Fitting a nanobody to ribosome-binding factor A

The chemical problem here is to cover a surface where hydrophobic side chains lie among charged ones, on a helix and the strands beside it. A binder has to bury the former without stranding the latter. The target is ribosome-binding factor A from Candidatus Falkowbacteria. Every structure and outcome below is computed, and nothing has been measured.

Target sequence: MSLRTEQFSKLLKRELGEYFLKEIEFPNGCFATITRINVAPDLKYGEVWLSILPEKFVPVALKTISKRIHGFEKKFFKKSSSKFIPKLIFKLDTGESEAEEVERLIAQIQDESNSIK

Starting nanobody, numbered sequentially: QVQLVESGGGLVQTGDSLRLSCAASGRTSSIYYMGWFRQAPGKERELVAAIDFDGDSTYYADFAKGRFTISRDNAKNMLYLRMSSLKPEDTAVYYCAAAFSTGAPGLPNNWDYWGQGTQVTVSS

In silico complex, binder last:
Amino acid sequence: MSLRTEQFSKLLKRELGEYFLKEIEFPNGCFATITRINVAPDLKYGEVWLSILPEKFVPVALKTISKRIHGFEKKFFKKSSSKFIPKLIFKLDTGESEAEEVERLIAQIQDESNSIK
Amino acid sequence: QVQLVESGGGLVQTGDSLRLSCAASGRTSSIYYMGWFRQAPGKERELVAAIDFDGDSTYYADFAKGRFTISRDNAKNMLYLRMSSLKPEDTAVYYCAAAFSTGAPGLPNNWDYWGQGTQVTVSS
């Protein structure tokens, strides 16, 4: 991630987090927080990763956010000097992707050792 | 976290009907989309149909419209694809998939979990 996309991701995370607090009504007892944002190098799309609890609210929370995102995109465009507003995709952050990556790497190493034999 | 197991594939004749099933287990309460993809030899995996968690939205590839019906039974954690008027061009491995994402359902990279696939072969 370049410095430009990293700075843009930080701004987007702050602004979107404020929008969630002010403009989005989640189901009672549902807590959603932005854990990270990955923006494409060309700034045309972005992945917004969310922690959503309890788990039973995940799909409803994702749908609620997706339905309200046009309002955010309009406000953010007016505040930003960027000519582009990335198209946002909302994803659940399970916290397991680092563990899965380590497991995949371990399996690859074992396969390479076996093929040397 | 989510395991998907397809069943119901097989060898059928042109014009036949077939119902595919997919059993989901694990972290199923977080699933936003479930769907079916297919892949013929030498071709890219392509969307057949998708359905969101509450059934409000269904998506079909053009080749599936009018012939295939996706449905979902959340109480049983089952996904179904009813295929009718089958053609030899429908011959492929059919994959069940699940996503924790609002991304466009036609893009395979937006899907987080995949089954091992079930073969459907349609003879002339």
């Amino acid at each position: 991630m370049s410095l430009r996309t990293e700075q843009f991701s930080k701004l987007l995370k702050r602004e979107l987090g404020e929008y969630f607090l002010k403009e989005i009504e989640f189901p009672n007892g549902c807590f959603a927080t932005i854990t990270r944002i990955n923006v494409a190098p060309d700034l045309k799309y972005g992945e917004v990763w969310l922690s959503i609890l309890p788990e039973k609210f995940v799909p409803v929370a994702l749908k609620t956010i997706s339905k309200r995102i046009h309002g955010f995109e309009k406000k953010f465009f007016k505040k930003s000097s960027s000519k582009f507003i990335p198209k946002l995709i909302f994803k659940l952050d399970t916290g397991e992707s680092e563990a899965e990556e380590v497991e995949r790497l371990i399996a690859q190493i074992q396969d390479e050792s076996n093929s040397i034999k | 976290q989510v395991q998907l197991v397809e069943s119901g594939g097989g060898l059928v004749q042109t014009g036949d009907s077939l119902r595919l099933s997919c059993a989901a287990s694990g972290r199923t309460s977080s699933i936003y989309y479930m769907g079916w993809f297919r892949q013929a030899p030498g071709k890219e995996r392509e969307l057949v149909a998708a359905i969101d968690f509450d059934g409000d939205s269904t998506y079909y590839a053009d080749f599936a419209k009018g012939r295939f019906t996706i449905s979902r039974d959340n109480a049983k954690n089952m996904l179904y694809l009813r295929m009718s008027s089958l053609k030899p061009e429908d011959t492929a491995v059919y994959y069940c998939a699940a996503a924790f994402s609002t991304g466009a359902p036609g893009l395979p990279n937006n899907w987080d979990y995949w089954g091992q696939g079930t073969q459907v072969t349609v003879s002339s």

Initially, the binder's CDR1 reaches target Glu55 through Arg27 and Ser30, while Tyr32 lies along the helix. In CDR2, Phe53 covers target Pro59 and Val60, and Asp52, Asp54 and Asp56 pair with target Lys63. In CDR3, Phe100 and Thr102 form backbone hydrogen bonds with target Leu92 and Phe90.

The first mutant, with proline in place of Ala104 and leucine in place of Asn110, is predicted to bind better. Neither CDR3 position makes much contact: 104 has no steady partner, and 110 shifts from grazing target Ile89 to grazing Lys91. Binder Ser29 gains a hydrogen bond to target Glu55. Proline may stiffen the loop, though the contacts explain little. This becomes the working design.

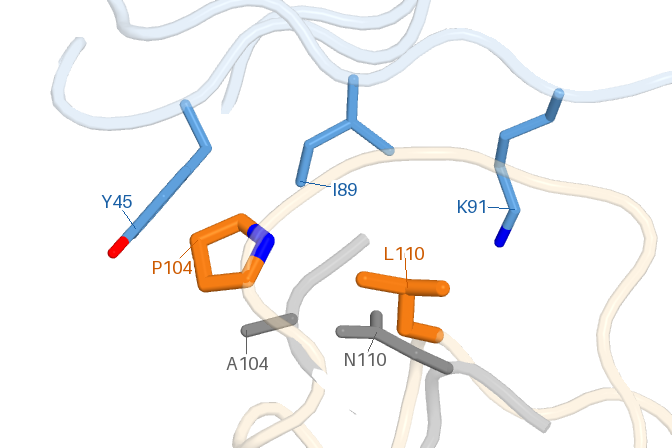
Pro104 and Leu110 with target Tyr45, Ile89 and Lys91, showing old side chains in gray, new ones in orange and target residues in blue. Each close-up shows one of several predicted models, with close polar atoms joined by dashes; the text goes by what most predictions agree on, which may be fewer bonds.

Isoleucine in place of Arg27, with valine in place of Tyr32, shows greatly reduced predicted binding. No reliable complex emerges. These short hydrocarbons probably cannot replace the arginine's salt bridge to target Glu55 or the tyrosine's reach across Pro59, Leu62 and Lys63.

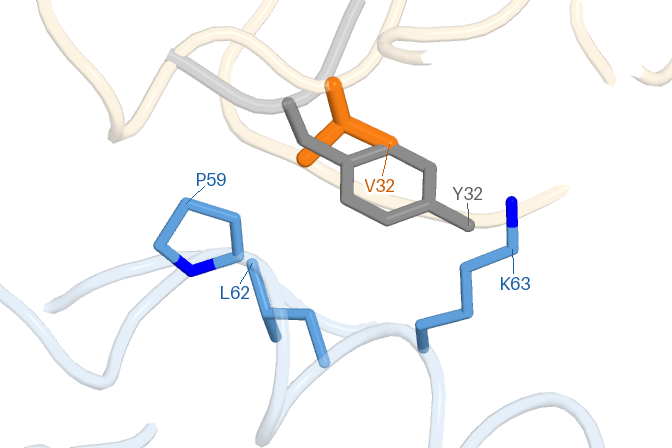
Valine in place of Tyr32, with target Pro59, Leu62 and Lys63.

I read tryptophan in place of Asp54, with methionine in place of Phe100, as a non-event for predicted binding. Trp54 trades a salt bridge for packing against target Pro59, Val60 and Lys63. Met100 keeps the backbone bond to target Leu92 but loses Thr94. Gains and losses may cancel, and neither mutation is kept.

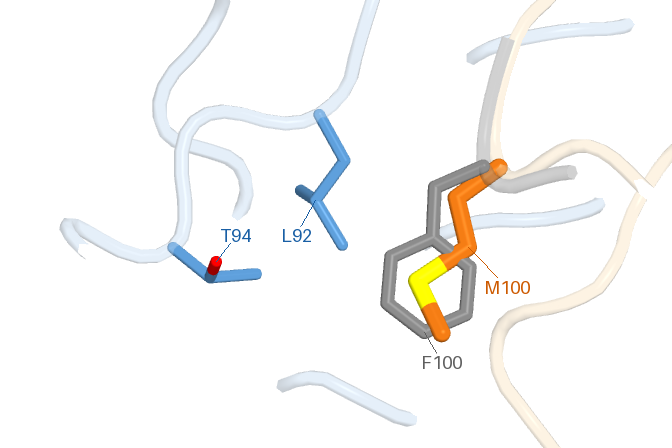
Methionine in place of Phe100, with target Leu92 and Thr94.

With glutamate in place of Phe53 and aspartate in place of Leu110, the modelled complex is far less stable. Its geometry is too uncertain to read. Residue 53 had covered target Pro59 and Val60, where burying a carboxylate should be costly, but Asp110 may contribute too.

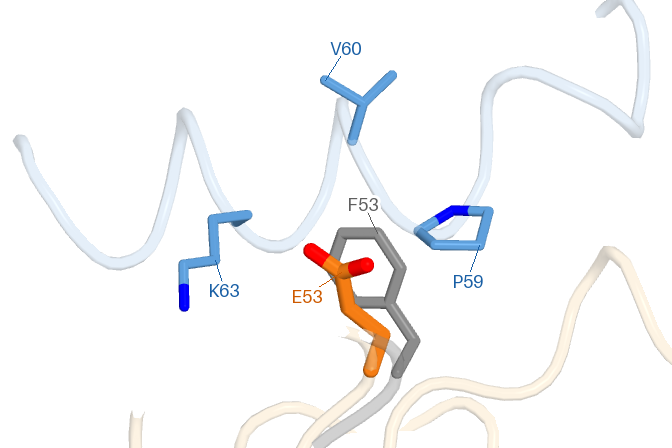
Glutamate in place of Phe53, with target Pro59, Val60 and Lys63.

Phenylalanine in place of Arg27, with leucine in place of Asp56, is a predicted step back from the working design. Both salt bridges go: Phe27 finds no steady partner, and Leu56 only brushes target Lys63. Binder Ser30 also loses target Glu55 and Val58, so CDR1 seems to loosen.

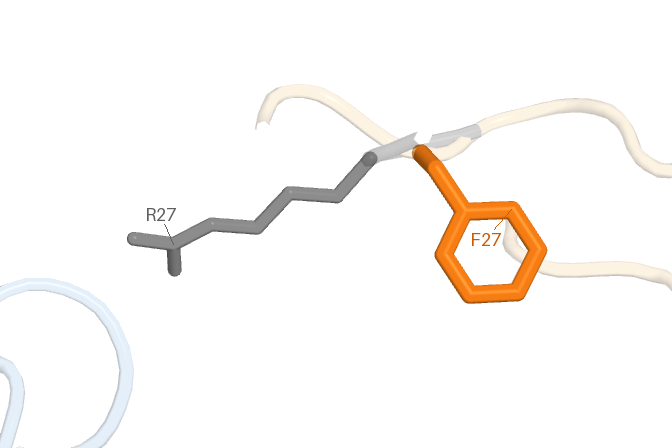
Phenylalanine in place of Arg27, with the old binder overlaid on the new pose and no target residue near enough to draw.

The mutant with tryptophan in place of Phe53 and alanine in place of Ser101 is expected to bind better. Trp53 meets the same target residues, Pro59, Val60 and Lys63, perhaps covering them more fully. Ala101 still rests against target Lys91, and binder Leu107 picks up target Lys87. I cannot divide the credit, and both mutations join the working design.

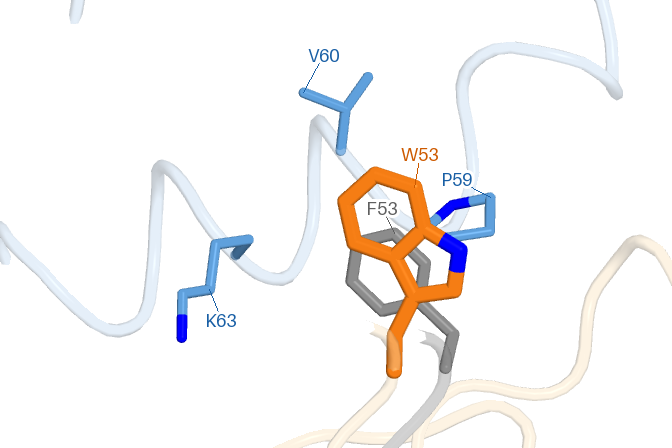
Tryptophan in place of Phe53, with target Pro59, Val60 and Lys63.

Glutamate in place of Tyr33, with phenylalanine in place of Trp53, shows reduced binding in the model. Position 33 has no steady target contact either way, and the ring at 53 keeps its partners. The contacts leave this unexplained, though Tyr33 might support the binder's own loops.

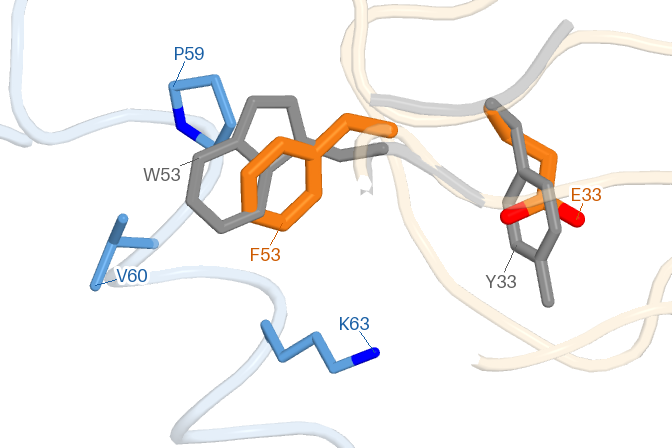
Phe53 and Glu33, with target Pro59, Val60 and Lys63.

To my eye, threonine in place of Ser29, with proline in place of Ala101, is a large predicted loss. No dependable pose results. Ser29 only skimmed the target, whereas 101 sits between the CDR3 residues that pair with the target strand. I suspect proline distorts that backbone.

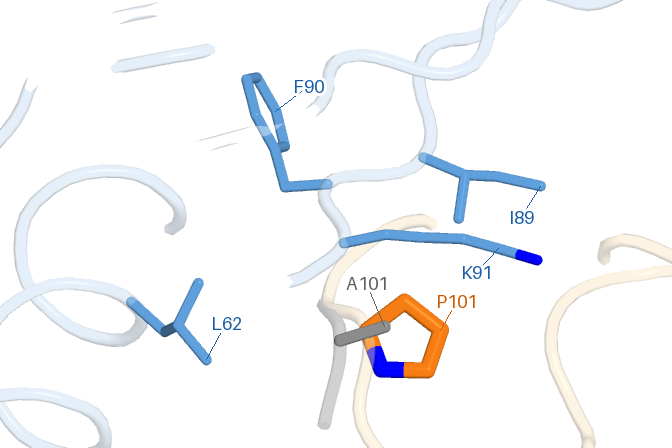
Proline in place of Ala101, with target Leu62, Ile89, Phe90 and Lys91.

With leucine in place of Ser30 and glutamate in place of Gly106, the computed complex is more stable. Leu30 gives up a hydrogen bond to target Glu55 but nestles against Glu55, Val58 and Leu92, spanning helix and strand. Glu106, in CDR3, just reaches target Lys87. The added hydrophobic burial is my likelier explanation, and both mutations are carried forward.

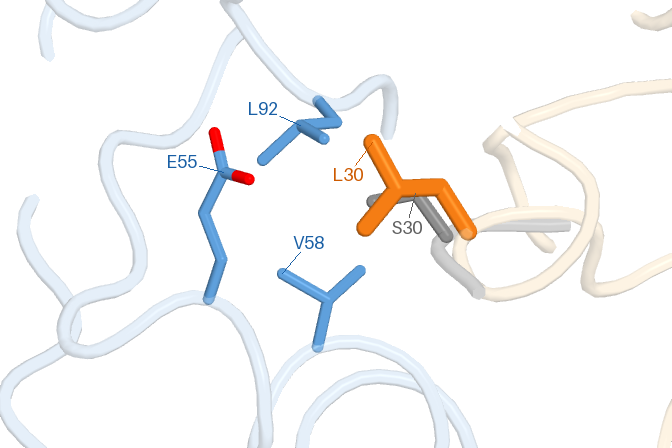
Leucine in place of Ser30, with target Glu55, Val58 and Leu92.

Threonine in place of Ser57, with tyrosine in place of Ala101, falls far behind the working design in predicted binding. Thr57 gains a hydrogen bond to target Lys63, and Tyr101 adds contact with target Ile89. However, binder Leu107 loses target Lys87 and Ile89, and binder Asn109 loses its backbone bond to Lys91. The ring probably displaces that stretch of CDR3.

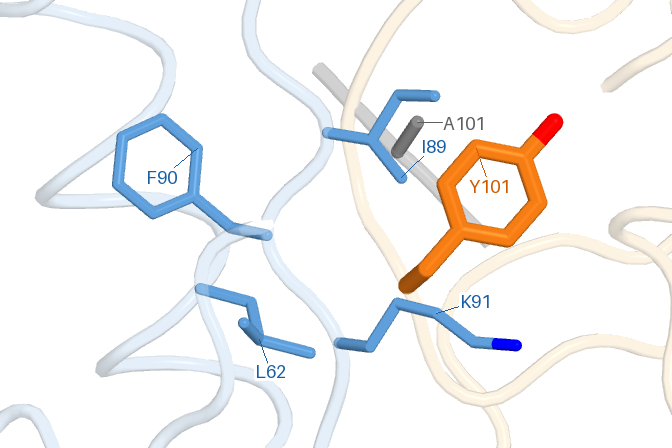
Tyrosine in place of Ala101, with target Leu62, Ile89, Phe90 and Lys91.

The mutant with serine in place of Ala101 and valine in place of Thr102 is predicted to bind worse. Ser101 still touches target Lys91, and Val102 retains target Leu62, Ser66 and Phe90, including the backbone bond. With those contacts preserved, the cause is unclear.

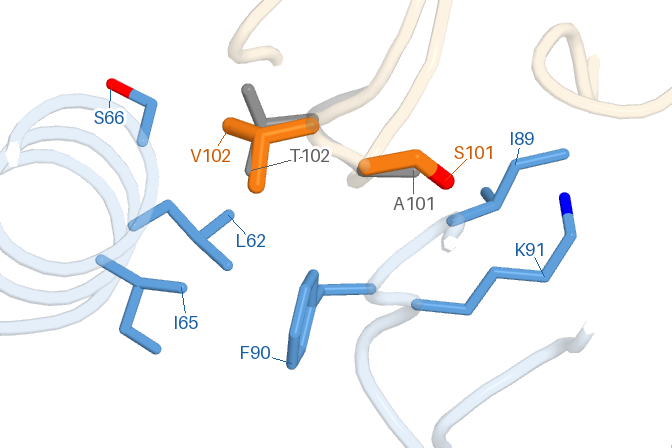
Val102 and Ser101, with target Leu62, Ile65, Ser66, Ile89, Phe90 and Lys91.

Isoleucine in place of both Asp52 and Leu110 shows reduced predicted binding. Ile110 sits against target Ile89, as the leucine now does. Ile52 loses the salt bridge to target Lys63, and neighbouring Trp53 comes off target Pro59 and Val60, suggesting that the aspartate helps seat CDR2.

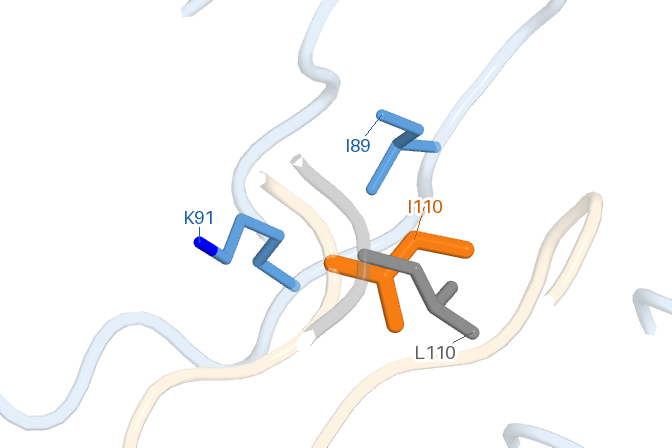
Isoleucine in place of Leu110, with target Ile89 and Lys91.

As I see it, phenylalanine in place of both Trp53 and Leu110 leaves predicted binding about the same. Phe53 holds target Pro59 but loses Val60. Phe110 stays on target Ile89, while binder Pro108 gains packing and a backbone hydrogen bond with target Tyr45, possibly compensating. The working design stands.

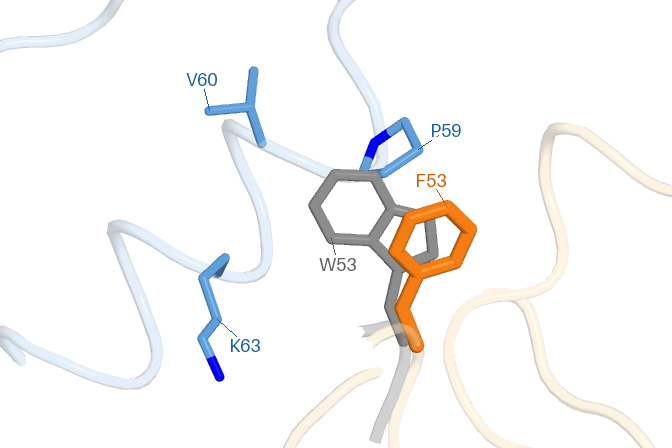
Phenylalanine in place of Trp53, with target Pro59, Val60 and Lys63.

With threonine in place of Asp54 and asparagine in place of Leu110, the modelled complex is much less stable. Thr54 forfeits the salt bridge to target Lys63 without the packing that tryptophan offered. Asn110 still meets target Ile89, but an amide is presumably a poor partner for that hydrocarbon.

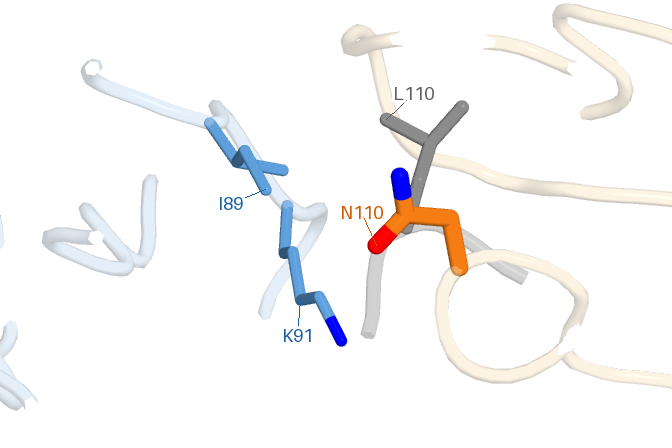
Asparagine in place of Leu110, with target Ile89 and Lys91.

Histidine in place of Gly103, with serine in place of Leu110, is a major predicted regression. The binder cannot be placed with confidence. Gly103 lay close to target Leu88 and Ile89, where a ring may not fit, and serine would leave Ile89 less covered.

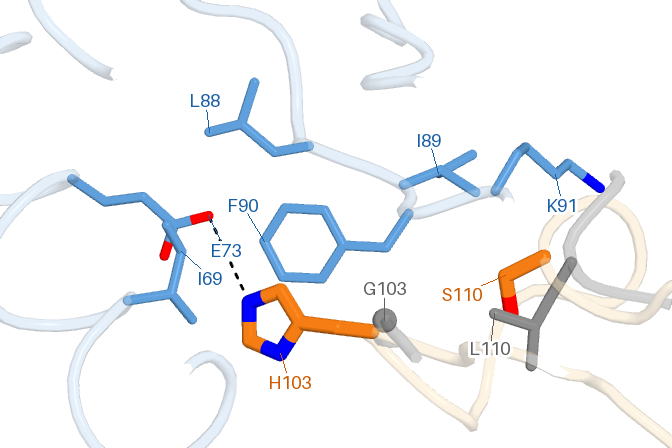
His103 and Ser110, with target Ile69, Glu73, Leu88, Ile89, Phe90 and Lys91.

The mutant with glutamate in place of Asp56 and glutamine in place of Leu110 is expected to bind far worse. Glu56 keeps target Lys63 and adds a salt bridge to Lys67. Yet Gln110 again sets a polar group against target Ile89, and binder Leu107 loses target Lys87, so I suspect the trouble lies in CDR3.

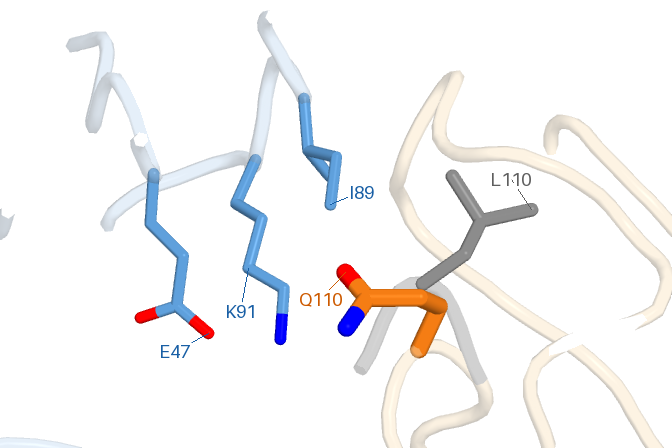
Glutamine in place of Leu110, with target Glu47, Ile89 and Lys91.

Serine in place of Asp52, with threonine in place of Ala101, shows sharply reduced computed binding. Ser52 loses target Lys63. Thr101 gains contact with target Leu62 and a hydrogen bond to the Phe90 backbone, but binder Phe100 loses its backbone bond to Leu92. The branched side chain may disturb the strand pairing.

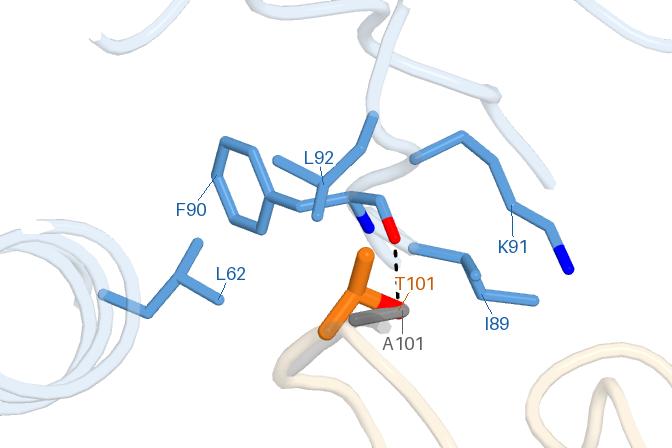
Threonine in place of Ala101, with target Leu62, Ile89, Phe90, Lys91 and Leu92.

The best design overall is the ninth mutant, carrying Leu30, Trp53, Ala101, Pro104, Glu106 and Leu110. It is predicted to bind far better than the starting nanobody, with a confidently modelled interface.

Final sequence: QVQLVESGGGLVQTGDSLRLSCAASGRTSLIYYMGWFRQAPGKERELVAAIDWDGDSTYYADFAKGRFTISRDNAKNMLYLRMSSLKPEDTAVYYCAAAFATGPPELPNLWDYWGQGTQVTVSS

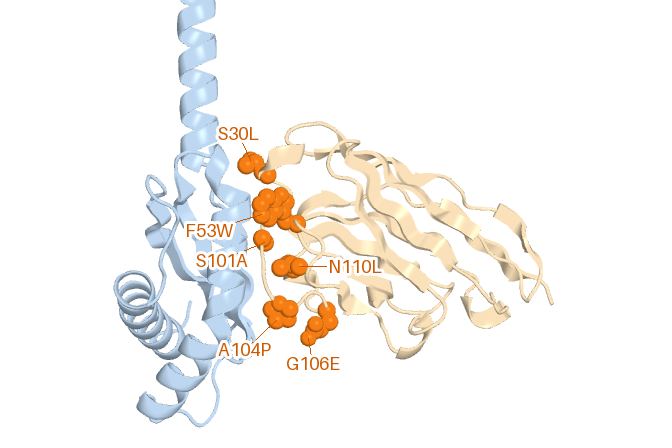
The final complex, with the target pale blue, the binder pale orange and side chains that differ from the start as orange spheres.

Since the mutations came in pairs, what this target wants at each position remains an inference. Along its helix, the predictions favor binder Arg27 opposite Glu55, leucine at 30 against Val58 and the strand's Leu92, Tyr32 across Pro59 and Leu62, and an aromatic ring at 53 over Pro59 and Val60. They also favor aspartates at binder positions 52, 54 and 56 around target Lys63, although tryptophan at 54 appears tolerable.

Along the target strand, they favor intact backbone pairing by binder Phe100 and Thr102, a small alanine at 101, glycine at 103, and leucine or perhaps phenylalanine at 110 against target Ile89. They argue against bulk, branching or proline at 101, polar side chains at 110, a charge at 53, and giving up a salt bridge with nothing to replace it.